Target, protein Mb1300c from Mycobacterium bovis: ADVYGAIAYSGNGSWGRSWDYPTRAAAEATAVKSCGYSDCKVLTSFTACGAVAANDRAYQGGVGPTLAAAMKDALTKLGGGYIDTWACN

Starting antibody Fv, with VH and VL each numbered sequentially: VH: QVQLVQSGAEVKKPGASVKVSCKAFGYTFTGYYIHWVRQAPGQGLEWVGWINPNLGSAKYAQKFQGRVTMTRDTSISTAYMELSRLRSDDTAVYYCARQRWENINRYLDVWGQGTMVTVSS VL: DIQMTQSPSSVSASVGDRVTIACRASQDILGKLNWYQQRPGKAPQLLIYAASNLQSGVPSRFSGSGSGTDFTLTINSLQPEDFATYYCQQYIMPPLTFGGGTKLEIK

Predicted structure:
Amino acid sequence: ADVYGAIAYSGNGSWGRSWDYPTRAAAEATAVKSCGYSDCKVLTSFTACGAVAANDRAYQGGVGPTLAAAMKDALTKLGGGYIDTWACN
Amino acid sequence: QVQLVQSGAEVKKPGASVKVSCKAFGYTFTGYYIHWVRQAPGQGLEWVGWINPNLGSAKYAQKFQGRVTMTRDTSISTAYMELSRLRSDDTAVYYCARQRWENINRYLDVWGQGTMVTVSS
Amino acid sequence: DIQMTQSPSSVSASVGDRVTIACRASQDILGKLNWYQQRPGKAPQLLIYAASNLQSGVPSRFSGSGSGTDFTLTINSLQPEDFATYYCQQYIMPPLTFGGGTKLEIK
């Protein structure tokens, strides 16, 4: 894959996103920096699309070749909820 | 049996604030999100936001961010929506509604009767 | 934000007719779509959840279908109490947007 993206979340619900980066490391570092808190961590790292699902207790990342697939992956892994944030390259 | 009862109609001037209440009956209040949805006269439904009454956390539509606050008092099973810096285009019926959760699905199964808020000079 | 577009905005029909109302999402919502009925002067009421599941107490003449971005509410053999406004709503992500509504009137 030629490009990378990522989404990072803090436990307080703040987030950062990146897309169209030449390396996974750069995409992840940018997402964490954009998230802006010391506890920010990458929840999804993707070559096409990523999404983050949320409910009243947790956040869960997902990936897929389309936005719909990434959303489904995140929601399935969480066991329901809603899509809080997404990005695609 | 399960019922949401809202406070009465309000008339406000531009620039004022309004706080609408929504009292829950017949179920465990903290177990279900409460949504607020408004409807301007002759118009469609517009989602304003939701509150998790157990935690007190809320999420708002971007359009209302900075002007709306959703709170609750669990001791009296009541949710509140306060809208500030009112404008004439905030004139609407404001509904509260309970989110029911069935497996992975969510829907608003119980609605309050609505509270008319009129903003005029 | 996900835009929900309903068509038509209004429809005139007779008792006994079959009516179809369309709802289109601006992106795939994975079937996470609800339909509400609102009679004049009343709060909305849930008809259908998750695109195709009838809420308890809703007559079988109502049905929902669709996937991806395109969804349909069908009412078979219209009854006088069905003349109301119908709204779709996506629930995959906030803001939980509604369609603009379809008003069903007696012809």

All structures and binding outcomes here are computed predictions, and none comes from an experiment.

## Variant 1

Problem: Does VH Asn103Glu + VL Ile92Val + VL Leu96Phe leave the target bound more firmly than the starting template does?

Solution: No, about as firmly, by prediction. The shorter VL Val92 keeps target Met71 and a backbone hydrogen bond to Ile83, but stops packing against Leu75 and Ile83. In possible compensation, VL Phe96 grazes target Tyr82 and VH Arg106 hydrogen-bonds to the backbone of target Gly81. VH 103 has no stable contact either way. The template stays.

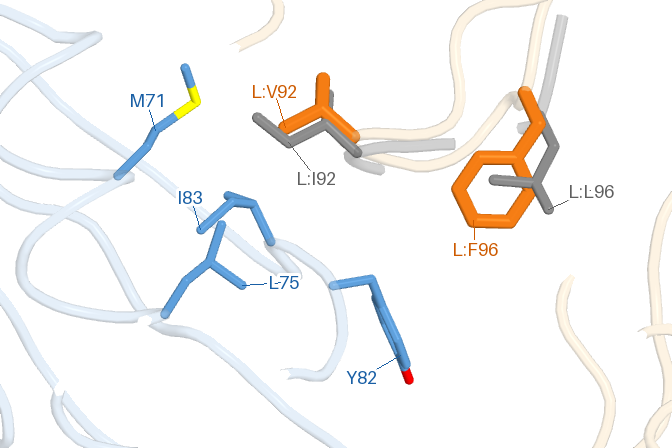
VL Ile92Val + VL Leu96Phe by target Met71, Leu75, Tyr82 and Ile83, with old side chains gray, new ones orange and target residues blue. Throughout, dashed lines are the polar contacts of just the one model drawn; the text counts only contacts that most of the models share.

## Variant 2

Problem: Should I expect VH Leu55Lys + VL Lys32Gln + VL Ile92Val to boost binding?

Solution: No, expect a decline. VH Lys55 hydrogen-bonds to the backbone of target Asp56, which leucine only brushes, and VL 32 still grazes target Leu75. However, VL Val92 again sheds packing, and VL Leu30 loses target Lys72. These losses may outweigh the gains, though no single change can be blamed. None is kept.

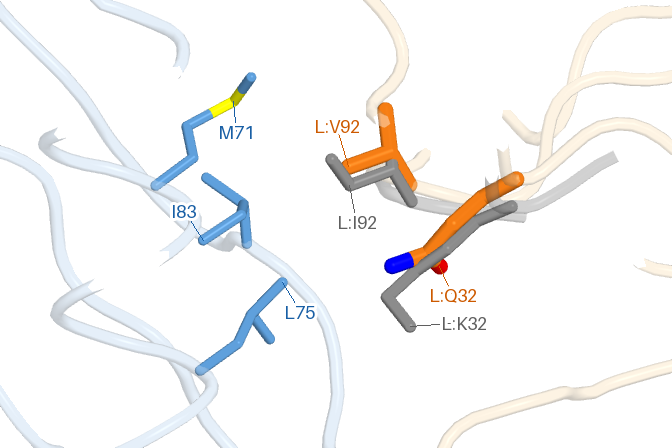
VL Ile92Val + VL Lys32Gln by target Met71, Leu75 and Ile83.

## Variant 3

Problem: True or false: VL Leu30Val strengthens predicted binding.

Solution: False; predicted binding gets far weaker. VL Leu30 lies against Ala68, Met71 and Lys72 on a target helix, whereas the valine variant cannot be placed reliably on the target. Valine, one carbon shorter and branched nearer the backbone, probably cannot reach across this patch. Leucine stays.

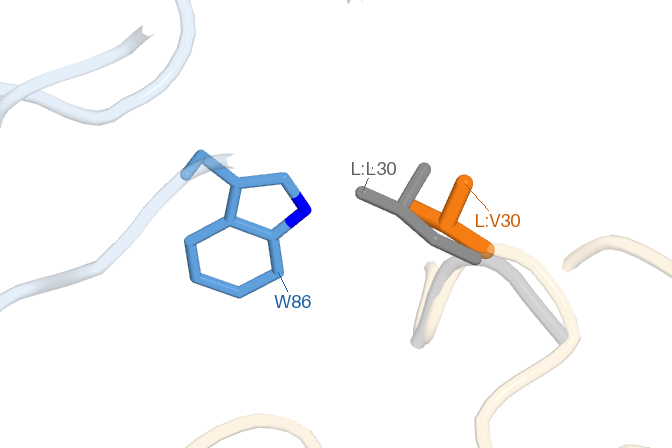
VL Leu30Val near target Trp86, with the template overlaid on the variant's pose.

## Variant 4

Problem: For binding, is VH Asn52Tyr an upgrade or a downgrade?

Solution: A predicted upgrade. Asparagine hardly reaches target Asp56, while tyrosine rests against it, and VH Trp101 gains contact with target Arg57. The large ring plausibly fills space beside this target loop. This variant becomes the template.

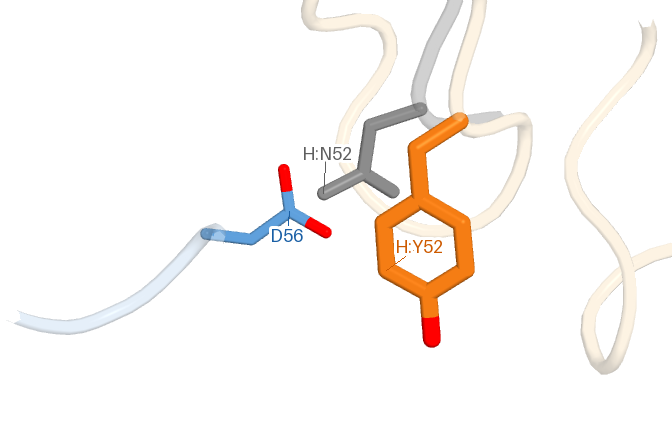
VH Asn52Tyr by target Asp56.

## Variant 5

Problem: Is VH Leu55His + VL Leu30Val + VL Ile92Ser expected to increase affinity?

Solution: No; a large decrease is expected, and no dependable complex emerges. VL Leu30Val is damaging alone and may suffice to explain this. Serine at VL 92 also removes a hydrophobic partner of target Met71 and Ile83, while the effect of VH His55 is unknown. The template stands.

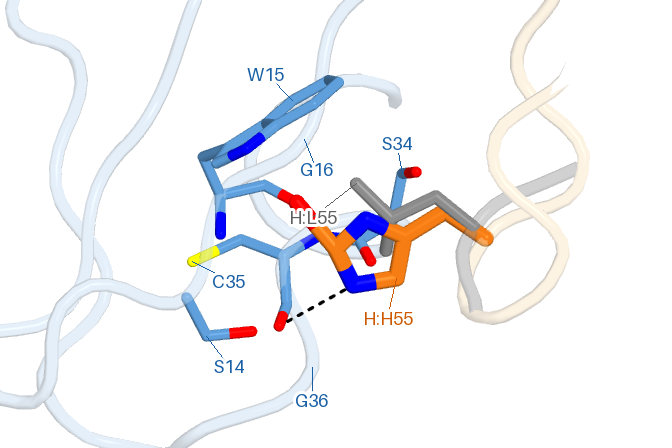
VH Leu55His near target Ser14 to Gly16 and Ser34 to Gly36, with the template overlaid on the variant's pose.

## Variant 6

Problem: Does VH Tyr52Gln + VL Leu30Tyr + VL Lys32Leu hold the target more firmly than the template?

Solution: No, far less firmly in the prediction. The three replaced side chains contact target Asp56, the helix around Met71, and Leu75, respectively. Tyrosine may be too bulky at VL 30, but with three changes and no trustworthy structure, that is conjecture. All are dropped.

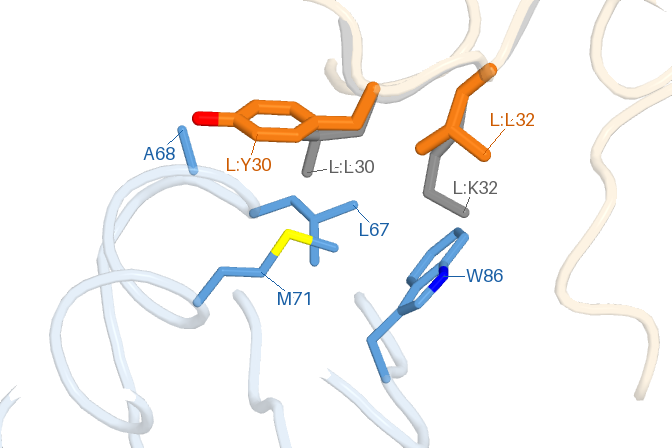
VL Leu30Tyr + VL Lys32Leu near target Leu67, Ala68, Met71 and Trp86, with the template overlaid on the variant's pose.

## Variant 7

Problem: Should I expect VH Pro53Ser + VH Trp101Glu + VL Ile92Val to boost binding?

Solution: No, expect little change. VH Glu101 gives up tryptophan's contact with target Arg57 and forms no lasting salt bridge, despite the opposite charges. VL Val92 loses packing with target Ile83, as does VL Met93 with target Trp86. VH 53 stays out of contact. A new hydrogen bond from VH Ser57 to target Asp56 may offset the losses. The template is unchanged.

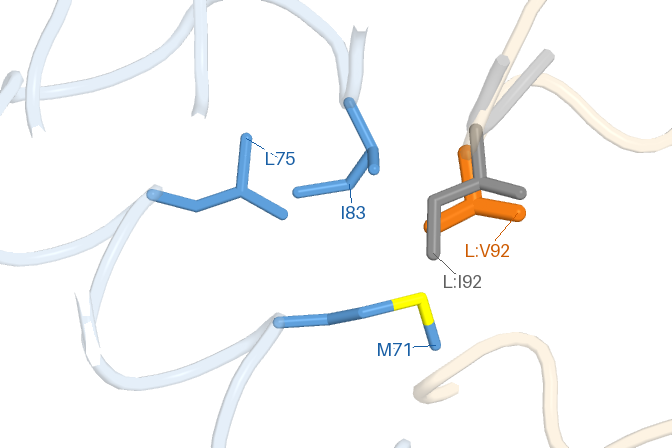
VL Ile92Val by target Met71, Leu75 and Ile83.

## Variant 8

Problem: True or false: VH Asn54Lys + VH Trp101Arg + VL Ile92Val strengthens predicted binding.

Solution: True, predicted binding improves. VH Arg101 trades packing against target Arg57 for a salt bridge to target Asp56, which may outweigh the repulsion from Arg57. VH 54 has no lasting contact before or after, and VL Val92 keeps target Met71 and the backbone bond to Ile83. Arginine is the likeliest contributor, though this variant does not isolate it. All three changes enter the template.

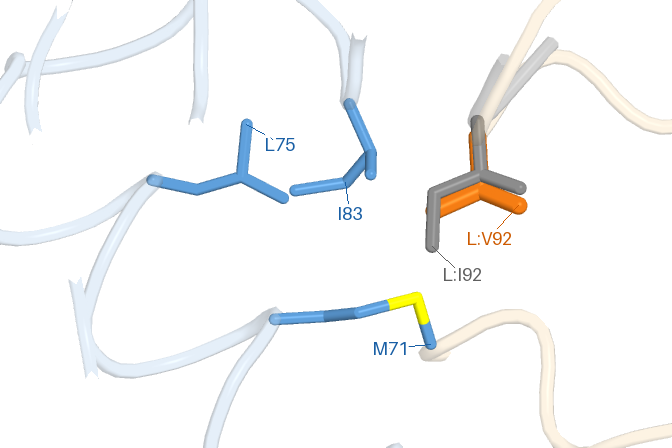
VL Ile92Val by target Met71, Leu75 and Ile83.

## Variant 9

Problem: For binding, is VH Trp50Asn an upgrade or a downgrade?

Solution: A large predicted downgrade. VH Trp50 sits against Tyr82 on a target strand, and with asparagine the antibody finds no convincing position. A small polar amide presumably cannot replace that broad aromatic surface. Tryptophan stays.

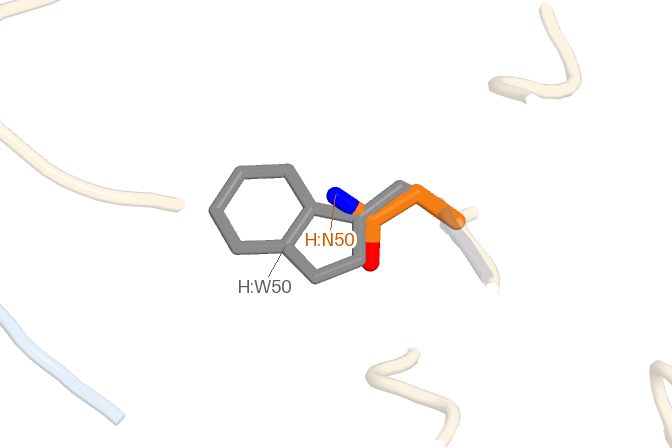
VH Trp50Asn, with the template overlaid on the variant's pose and no target residue close enough to draw.

## Variant 10

Problem: Is VH Tyr52Asn + VH Asn103Glu + VH Leu108Phe expected to increase affinity?

Solution: No; a steep decrease is expected, and the binding mode becomes uncertain. Of the replaced residues, only VH Tyr52 steadily touches the target, at Asp56. Undoing that earlier gain probably hurts, although the other two changes could act indirectly through loop shape or charge. None is carried forward.

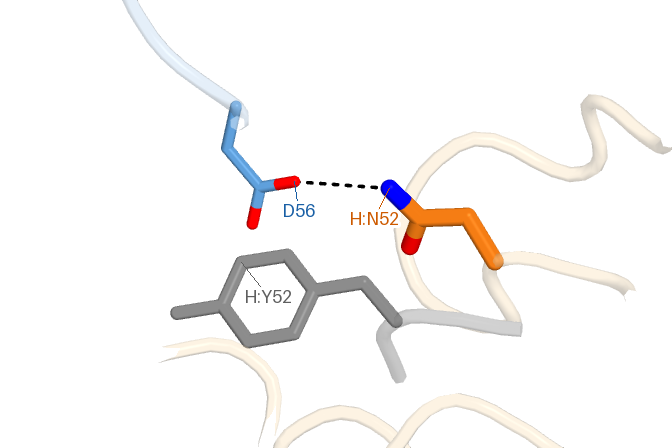
VH Tyr52Asn by target Asp56.

## Variant 11

Problem: Does VH Asn103Glu alone leave the target more firmly bound?

Solution: No, less firmly, as modelled. Neither side chain makes a stable contact with the target, so the contacts do not explain the decline. The template keeps asparagine.

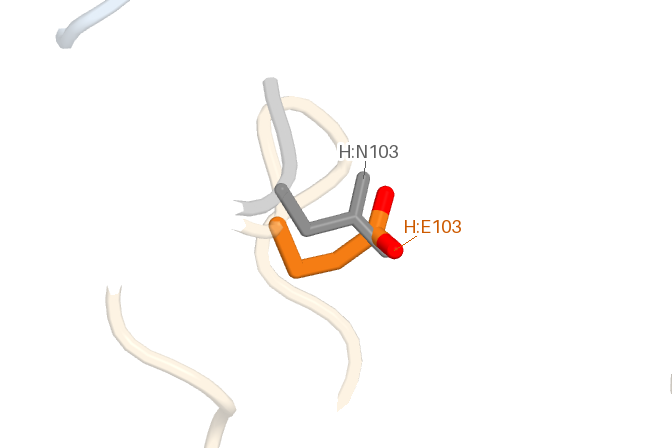
VH Asn103Glu, with no target residue close enough to draw.

## Variant 12

Problem: Should I expect VH Arg101Trp to boost binding?

Solution: No, expect a decline. Tryptophan regains target Arg57, and VH Tyr33 picks up packing and a hydrogen bond with target Asp56, but the salt bridge is gone. This reversal isolates VH 101 and suggests that pairing charges with target Asp56 is worth more than those replacements. Arginine stays.

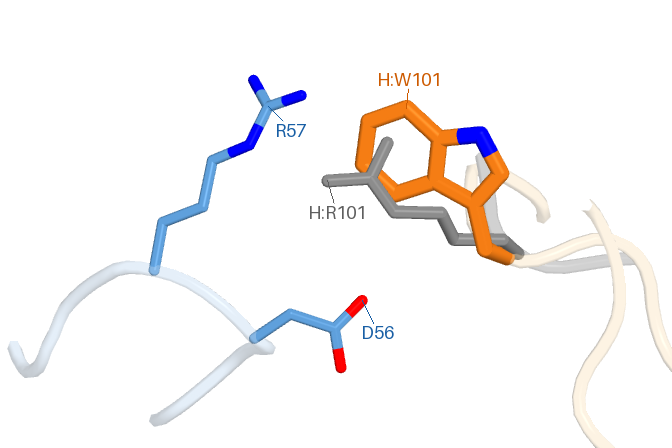
VH Arg101Trp by target Asp56 and Arg57.

## Variant 13

Problem: True or false: VH Ile104Tyr strengthens predicted binding.

Solution: False; predicted binding gets much weaker. Isoleucine rests on target Gly80, while tyrosine also reaches Gly81 and hydrogen-bonds to Asn55. Elsewhere, VL Val92 gains target Ile83 but loses Met71, and VL Leu30 loses target Lys72. The bulky ring may win its local contacts by shifting VL away from the helix. The change is dropped.

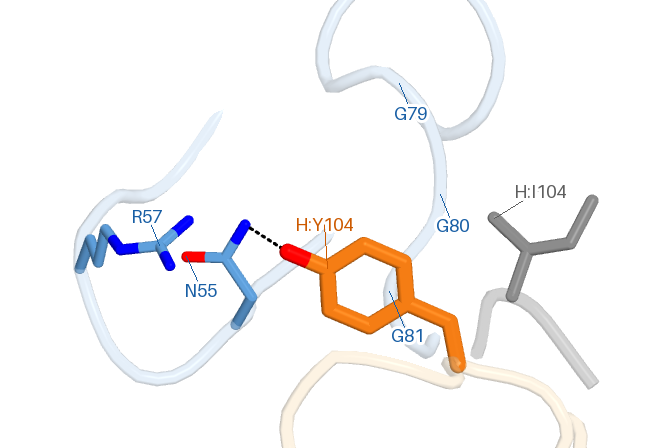
VH Ile104Tyr by target Asn55, Arg57 and Gly79 to Gly81.

## Variant 14

Problem: For binding, is VH Tyr52Asn + VH Ile104Ser + VL Val92Ile an upgrade or a downgrade?

Solution: A severe predicted downgrade, with no credible arrangement of the complex. VH loses the side chains that lie against target Asp56 and Gly80. These seem likelier causes than VL Ile92, which earlier templates accommodate. The template stays.

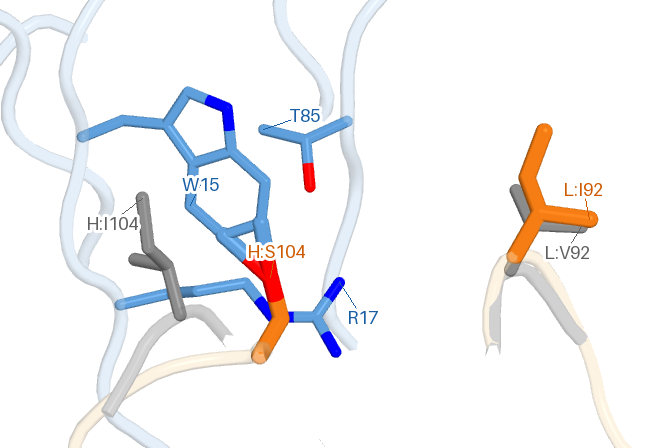
VH Ile104Ser + VL Val92Ile near target Trp15, Arg17 and Thr85, with the template overlaid on the variant's pose.

## Variant 15

Problem: Is VH Ile104Thr expected to increase affinity?

Solution: No; a decrease is expected. Threonine only skims target Gly79 and Gly80. Although VH Asn103 gains target Asn55 and Gly81, VL Val92 loses target Met71 and VL Met93 loses target Trp86. A smaller, more polar side chain may seat less well on this glycine loop. Isoleucine stays.

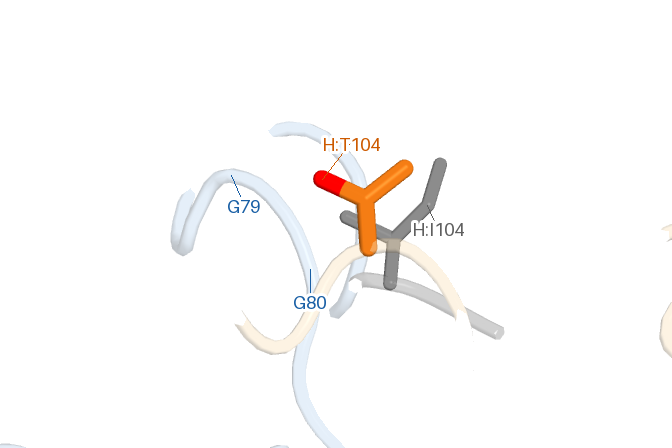
VH Ile104Thr by target Gly79 and Gly80.

## Variant 16

Problem: Does VL Met93Ile give a firmer hold on the target?

Solution: No, the predicted hold is about the same. Isoleucine keeps target Ile83 and exchanges Trp86 for Met71, which VL Val92 releases. VH Asn103 adds hydrogen bonds to target Asn55 and Gly80. Hydrophobic contact appears to be redistributed without net benefit, and the template keeps methionine.

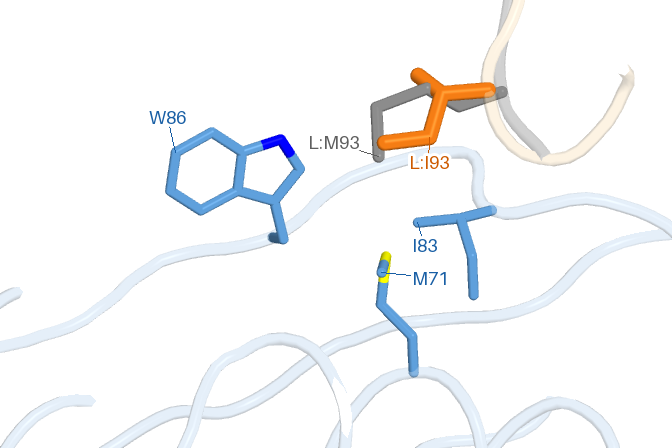
VL Met93Ile by target Met71, Ile83 and Trp86.

## Variant 17

Problem: Should I expect VH Pro53Ser + VH Asn103Glu + VL Gln55His to boost binding?

Solution: Yes, a boost is predicted. The contacts do not explain it: none of these positions steadily touches the target before or after, while VH Arg106 loses target Tyr82 and VL Val92 loses target Met71. Since VH Asn103Glu alone is unfavorable, the gain presumably depends on one or both of its companions. All three join the template.

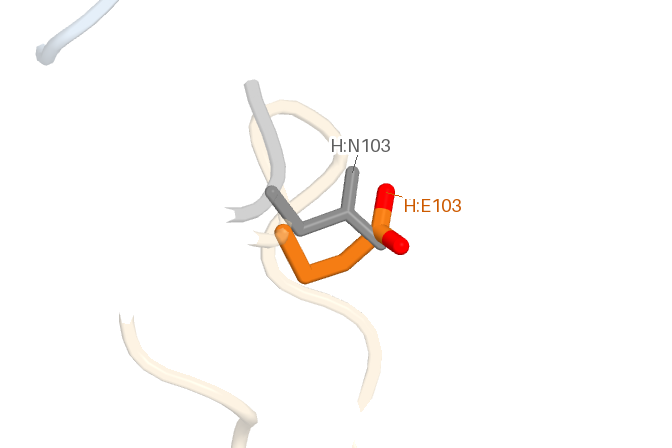
VH Asn103Glu, with no target residue close enough to draw.

## Variant 18

Problem: True or false: VH Leu55Lys + VH Gln99Glu + VL Asn53Thr strengthens predicted binding.

Solution: False; predicted binding is essentially unchanged. VH Lys55 replaces a glancing contact with a hydrogen bond to the backbone of target Asp56, while VH 99 and VL 53 remain without steady partners. VH Glu103 hydrogen-bonds to target Asn55 but approaches the negative Asp56. Repulsion and the cost of shedding water may cancel the new bonds. The template stands.

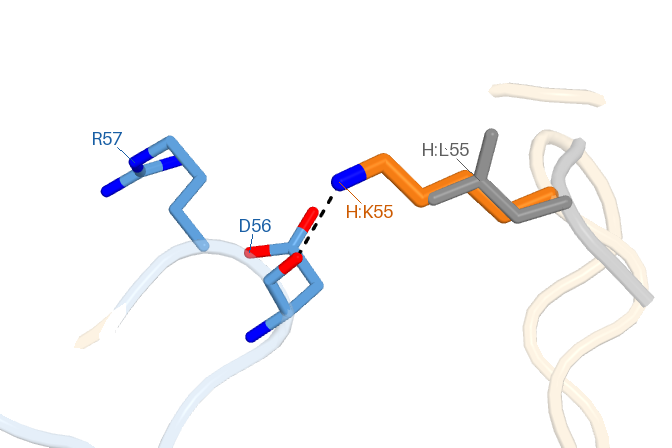
VH Leu55Lys by target Asp56 and Arg57.

## Variant 19

Problem: For binding, is VH Ile104Val an upgrade or a downgrade?

Solution: Neither; the prediction is a sideways move. In this template isoleucine merely brushes target Gly79, and valine lightly touches Gly79 and Gly80. Being compact and nonpolar, valine probably does much the same job. Isoleucine is retained.

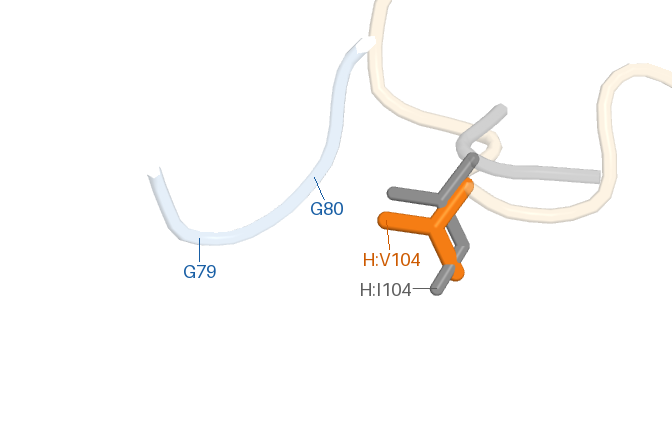
VH Ile104Val by target Gly79 and Gly80.

## What the target wants

The best design overall is variant 17: VH: QVQLVQSGAEVKKPGASVKVSCKAFGYTFTGYYIHWVRQAPGQGLEWVGWIYSKLGSAKYAQKFQGRVTMTRDTSISTAYMELSRLRSDDTAVYYCARQRREEINRYLDVWGQGTMVTVSS VL: DIQMTQSPSSVSASVGDRVTIACRASQDILGKLNWYQQRPGKAPQLLIYAASNLHSGVPSRFSGSGSGTDFTLTINSLQPEDFATYYCQQYVMPPLTFGGGTKLEIK

It carries VH Asn52Tyr + VH Pro53Ser + VH Asn54Lys + VH Trp101Arg + VH Asn103Glu + VL Gln55His + VL Ile92Val. Its predicted binding is far better than the starting design's, with moderate confidence in the modelled interface.

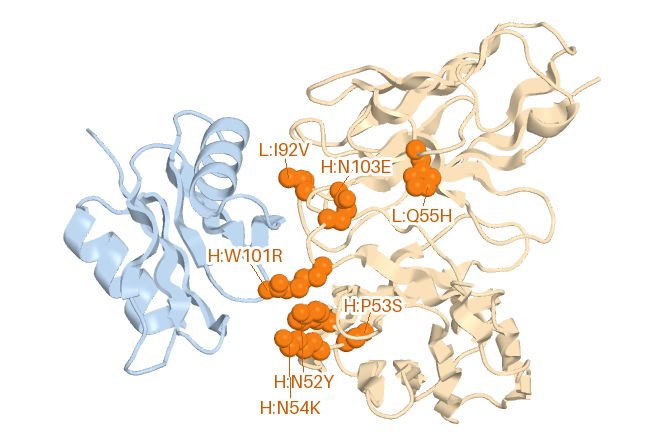
The final complex, with the target pale blue, the binder pale orange and side chains that differ from the start as orange spheres.

On the target helix, the predictions favor leucine at VL 30, spanning Ala68, Met71 and Lys72. It is flanked by VL Asp28 on target Ala68 and VL Lys32 on target Leu75.

Along the strand, they favor the large aromatic VH Trp50 against target Tyr82, joined by VL Pro94 and by VH Lys59, which also forms a salt bridge with target Asp84. VL 92 bonds to target Ile83 through its backbone and accepts valine or isoleucine, while VL 93 accepts methionine or isoleucine.

At the loops, they favor meeting target Asp56 with an aromatic ring, VH Tyr52, and a positive charge, VH Arg101. Beside the target's glycines, VH 104 does best with a compact nonpolar residue, isoleucine or valine.

They argue against shortening VL Leu30, replacing the rings at VH 50 or VH 52 with small polar groups, and putting a bulky or polar residue at VH 104. Extra hydrogen bonds are no guarantee of better predicted binding, especially when VL Leu30 loses part of its contact with the helix.